Side-chain changes in a minibinder against an Acidobacteriota response regulatory domain-containing protein

Target sequence: MERLPLLLIEDERAVMDFIRIALERNGYTCKTANSAIEGIKVLESDEFIGVISDMRTPGGATGADVHAWIVKNRPELKNKVLFITGDTVNEDTLKALNATGAPYIEKPFRVQELLSTVEKIFGKAQ

Starting binder sequence: MSLREIARAIRHLDELDDDELEELLFEIQAQQRRHPEDKDIYQDMNDEVVAVIEARMRRKRRRRRRRRRRQ

All structures and binding outcomes described here are computational predictions, and none has been measured by experiment.

The first step introduced F26Y and Q29W into the binder's second helix, and our model estimated that together they boosted binding. Y26 kept the phenylalanine's packing against target F18, P108, F109 and R110. Whereas Q29 had reached only target V15, W29 also met F18, K107, P108 and F109. Covering this largely nonpolar patch with a broad ring plausibly outweighed losses elsewhere, including binder R33's salt bridge to target E12, although neither change was tested alone. This design became the parent sequence.

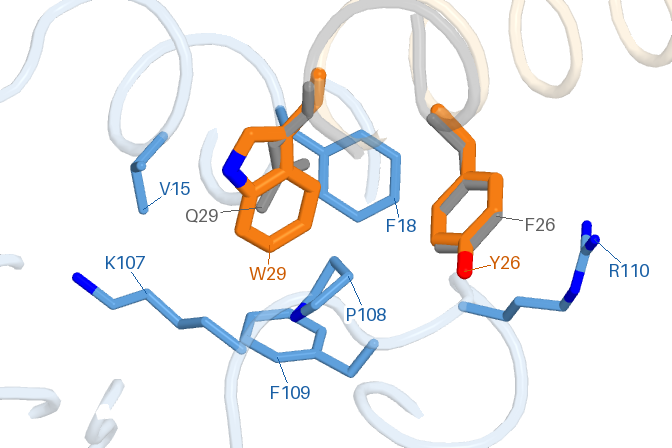
F26Y and Q29W near target V15, F18 and K107 to R110, with old side chains gray, new ones orange and target residues blue. Only one of the repeated predictions is pictured each time, with dashes for its possible hydrogen bonds; the description keeps to bonds found in a majority of the models.

For E22Q and R64G, the model expected binding to hold. Q22 gave up the salt bridge to target R25 but still lay against V111 and added A22, suggesting that this charge pair was dispensable. Position 64 had no stable target contact in either form. The parent sequence was retained.

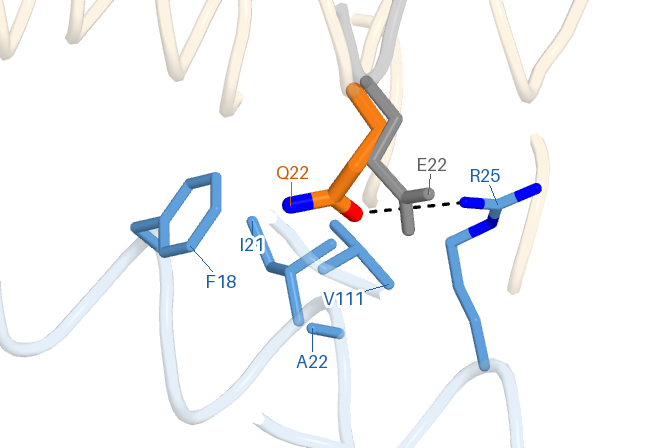
E22Q beside target A22, R25 and V111.

With D18F and Y26D in place, predicted binding fell sharply, and no reliable complex emerged. Binder D18 had only grazed target R25, whereas Y26 had rested on F18 and P108 to R110. Exchanging that ring for a short carboxylate, which is costly to bury, was the likelier cause.

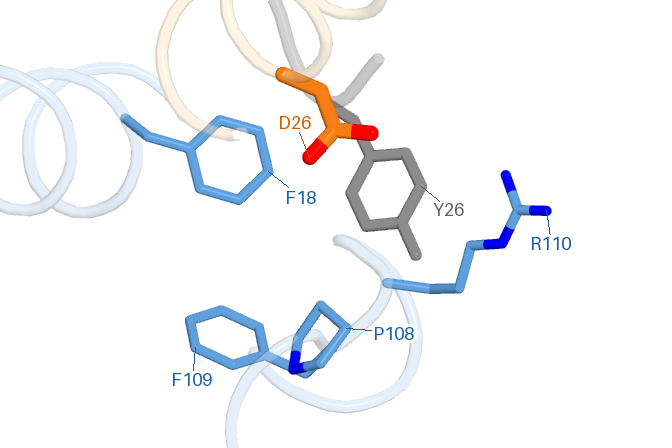
Y26D beside target F18 and P108 to R110.

The combination of E23K, Y26Q, R33Y and N46E was predicted to be strongly affinity-reducing, and the binder's position on the target was unresolved. Besides removing the ring at 26, it reversed the charge that had paired with target R110 and put an acid where N46 had hydrogen-bonded to target D17. Any of these, or the tyrosine at 33, could have contributed.

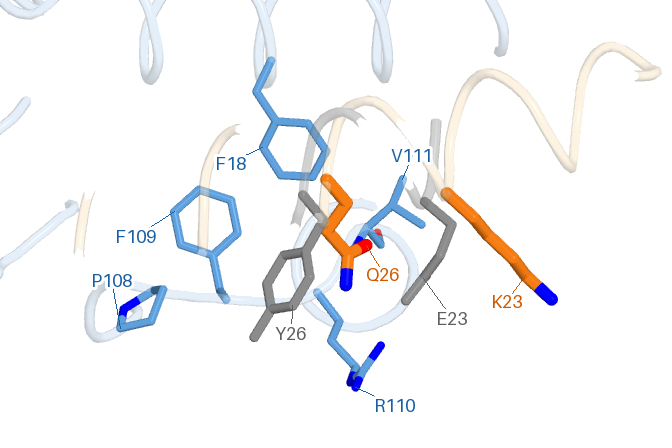
Y26Q and E23K near target F18, F109 and R110.

Introduced into this binder, D18E and R33M were neutral for predicted binding. E18 remained marginal to target R25. M33 preserved the packing against target K107 and P108 while removing a positive charge near that lysine, but this apparent relief brought no clear benefit, and the pair was not kept.

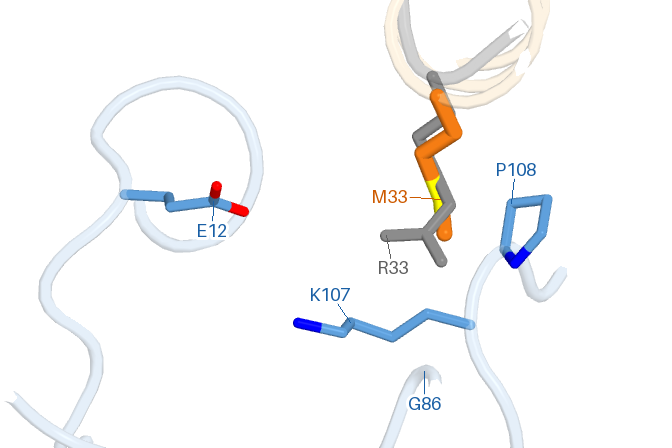
R33M beside target K107 and P108.

Our model estimated that L3M, E23D, R33M and R68N together strengthened binding. M33 again lay on target K107 and P108 without charge repulsion, the shorter D23 lost the salt bridge to target R110, and positions 3 and 68 made no lasting contact. Binder K39 gained a salt bridge to target E12, which may have helped. Since R33M had appeared in the preceding neutral step, it could not be credited alone. All four changes entered the parent sequence.

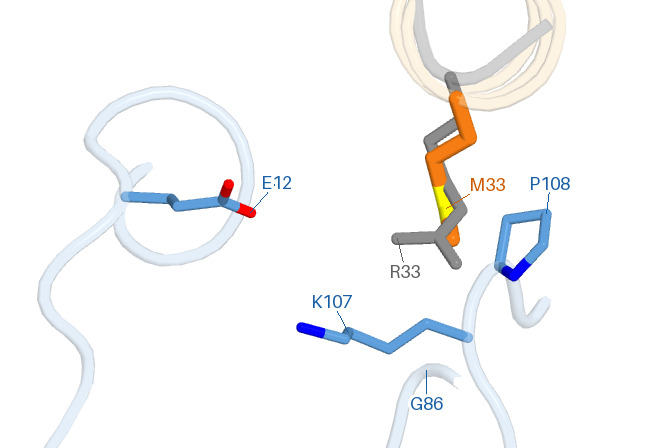
R33M with target E12, G86, K107 and P108.

For D19E, W29L, M33Q and V50A, the model expected a steep fall in binding. L29 touched target A14, V15 and F18 but no longer reached the K107 to F109 loop. Q33 only brushed that loop, A50 largely withdrew from target D17 and I21, and E19 lost the salt bridge to target R25. Thinner packing on both contacting helices probably contributed.

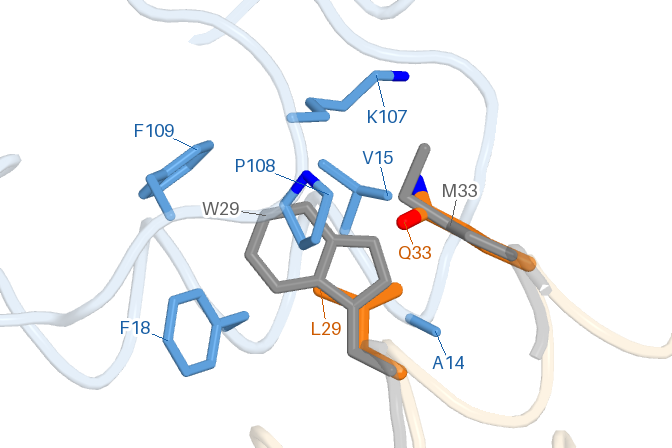
W29L and M33Q near target V15, F18, K107 and P108.

With R65L and R69A in place, computed binding stayed level. Both positions lay in the binder's arginine-rich tail and had no persistent target contact before or after, consistent with the lack of effect. Neither change was adopted.

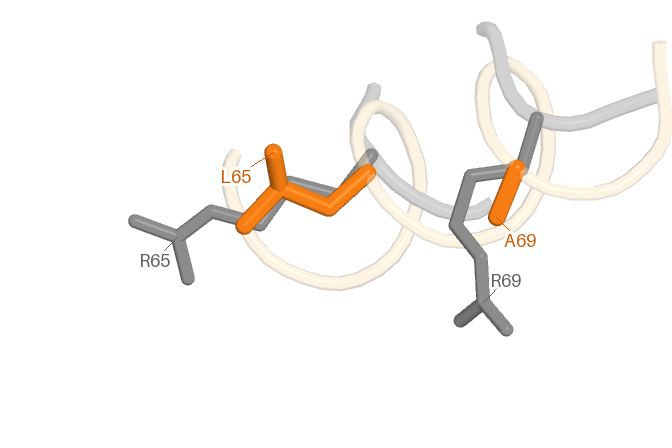
R65L and R69A, with no target residue close enough to be drawn.

The pairing of D18L and Y26D was predicted to be severely affinity-reducing, leaving no dependable bound structure. Aspartate at 26 had now fared badly alongside two different replacements of the binder's peripheral D18. This supported the inference that the patch around target F18 and F109 needed a ring, even with the positive R110 nearby.

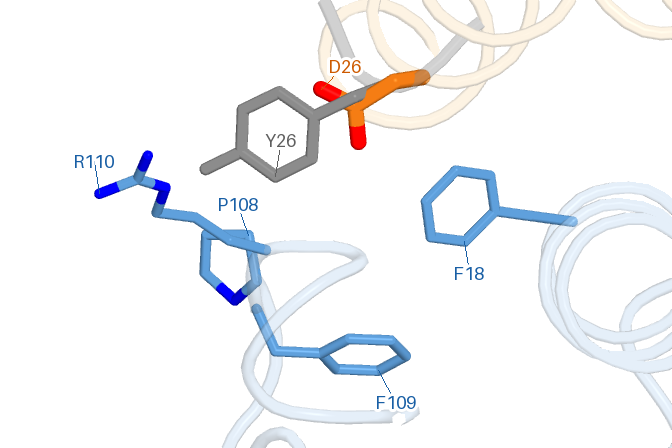
Y26D with target F18, P108, F109 and R110.

Introduced together, Y26E, K39R, E54I and R61Q were a major setback for predicted binding, and the binder could not be placed with confidence. The longer acid at 26 presumably also substituted poorly for a ring. However, E54I removed the charge paired with target R20, and the changes at 39 and 61, near target E12 and E24, further obscured the cause.

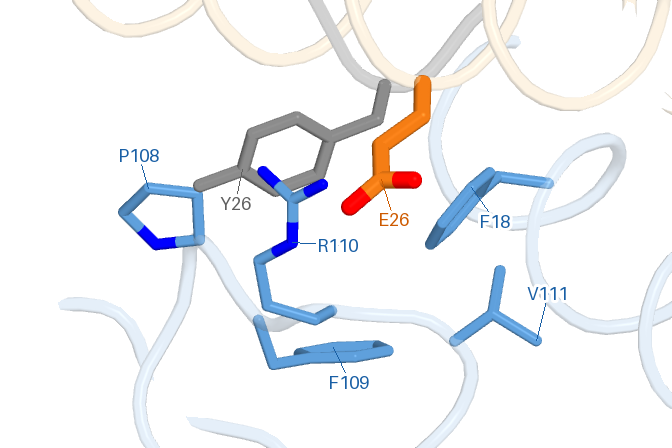
Y26E beside target F18, P108, F109 and R110.

Our model estimated that W29G, K39R, D47A and E54T greatly diminished binding. Glycine, which also tends to destabilize helices, retained none of the tryptophan's contacts. In the binder's third helix, R39 still paired with target E12, but A47 and T54 lost the salt bridges to target R13 and R20. Nonpolar coverage and charge pairing thus disappeared together, and their costs could not be separated.

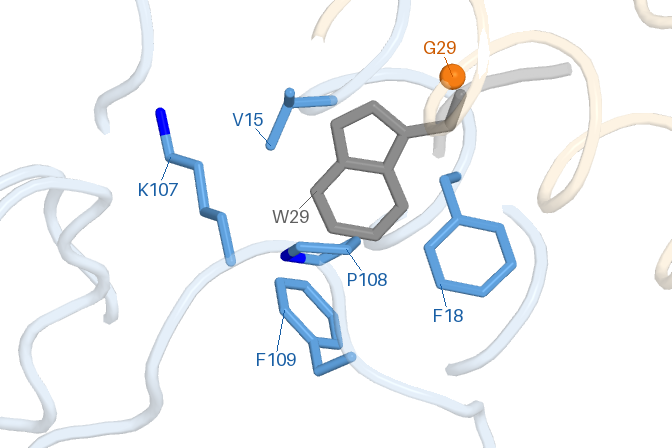
W29G near target V15, F18 and K107 to F109.

For D18G and A30V, the model expected binding to remain about the same. The backbone of G18 hydrogen-bonded to target R25, and V30 settled against target P108, which alanine had scarcely reached. Binder L25 meanwhile lost contact with target F18, possibly offsetting these additions. The parent sequence stood.

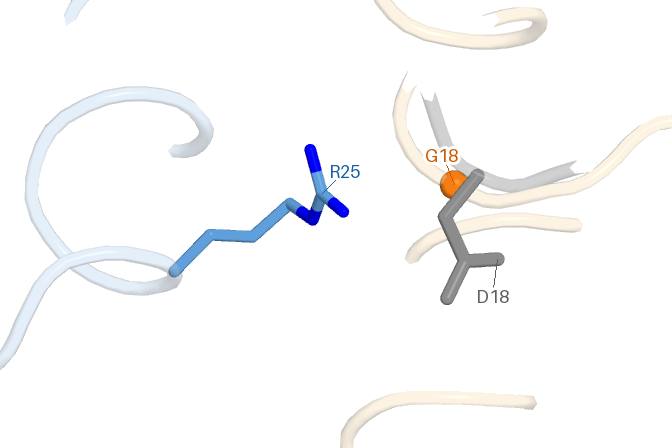
D18G beside target R25.

With E22K, Y26Q, E27K and I53M in place, predicted binding dropped steeply, and no trustworthy arrangement was found. Lysines replaced the glutamates that had paired with target R25 and R110, presumably turning attraction into repulsion. The ring at 26 was again missing, and the contribution of M53, at a position that had contacted target I21, was unknown.

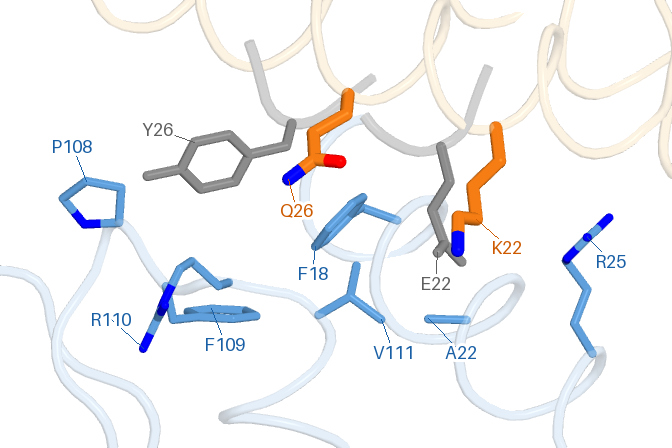
Y26Q and E22K near target F18, R25 and R110.

The set E22H, Q32D, Q43V and V50T was predicted to be strongly affinity-reducing. H22 traded the salt bridge to target R25 for a hydrogen bond and made new contacts with target F18, I21 and A22. However, the more polar T50 lost target I21, V43 pulled back from target R13, and D32 lost a faint contact with target A14. The extra contacts at 22 apparently did not compensate.

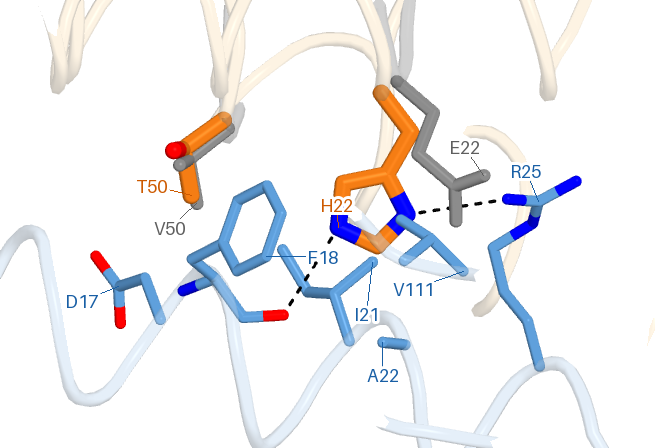
E22H and V50T near target D17, F18, I21 and R25.

Introduced into the parent sequence, A30V and K60A were neutral for modeled binding and were not kept. Position 60 had no regular contact with the target either way. V30 again packed against target P108 without a net gain, suggesting that the added bulk was tolerated but unnecessary.

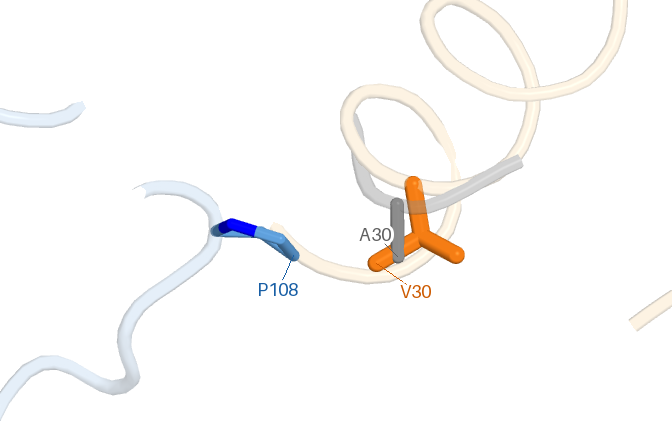
A30V beside target P108.

Our model estimated that E22I, Y26F, E27R and I53L diminished binding. F26 and L53 kept their predecessors' partners. I22 touched target R25 without a salt bridge, although binder D18 formed one instead. R27 replaced attraction to target R110 with a like-charge encounter, and binder K60 approached target R25, making repulsion a plausible explanation. Binder L25 also left target F18.

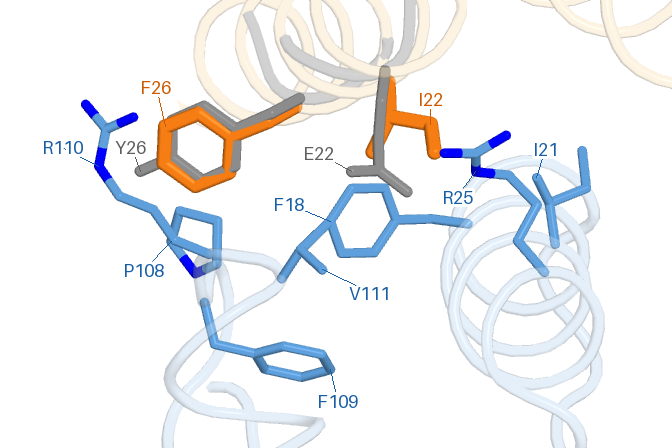
Y26F and E22I near target F18, R25, R110 and V111.

For L25I and N46Q, the model expected binding to fall. I25 kept target F18 and added I21, while Q46 still lay on target A14. The salt bridge between binder K39 and target E12 was lost, but the contacts at the changed positions did not explain the decline.

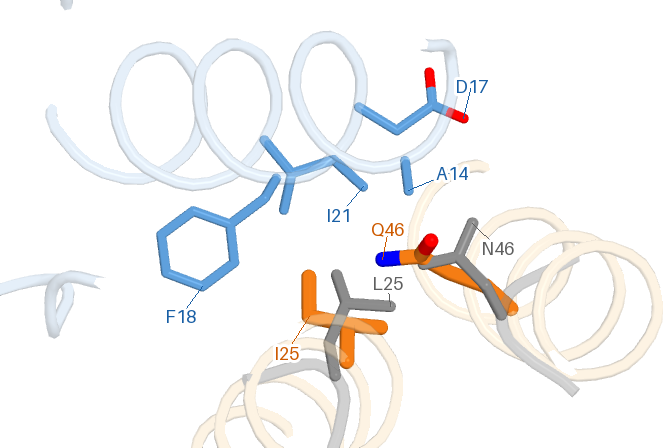
L25I and N46Q near target A14, F18 and I21.

The best design overall came from the sixth step and carried L3M, E23D, F26Y, Q29W, R33M and R68N. It was predicted to bind better than the starting binder, with a confidently modeled interface.

Final binder sequence: MSMREIARAIRHLDELDDDELEDLLYEIWAQQMRHPEDKDIYQDMNDEVVAVIEARMRRKRRRRRRRNRRQ

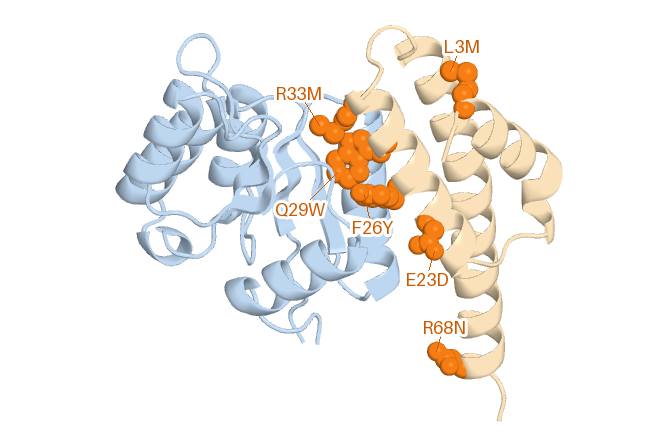
The final complex, with the target pale blue, the binder pale orange and side chains that differ from the start as orange spheres.

Overall, the predictions favored aromatic side chains at binder positions 26 and 29, with tyrosine and tryptophan covering target V15, F18 and the K107 to R110 loop. Every design with an acid or glutamine at 26, or leucine or glycine at 29, fared far worse, although each carried other changes. Nonpolar residues extended this surface, with binder L25 on target F18, M33 on K107 and P108, and V50 and I53 on I21. Designs with a smaller or more polar residue at 50 did poorly.

Around this core, the predictions favored complementary charges: binder D19 and E22 against target R25, E27 against R110, D47 against R13, E54 against R20, and K39 against E12. The salt bridges from binder positions 22 and 23 appeared dispensable, and the changes tried in the tail showed no clear effect of their own. The predictions argued mainly against removing either aromatic ring, thinning the packing on target I21, and placing positive side chains opposite target R25 or R110.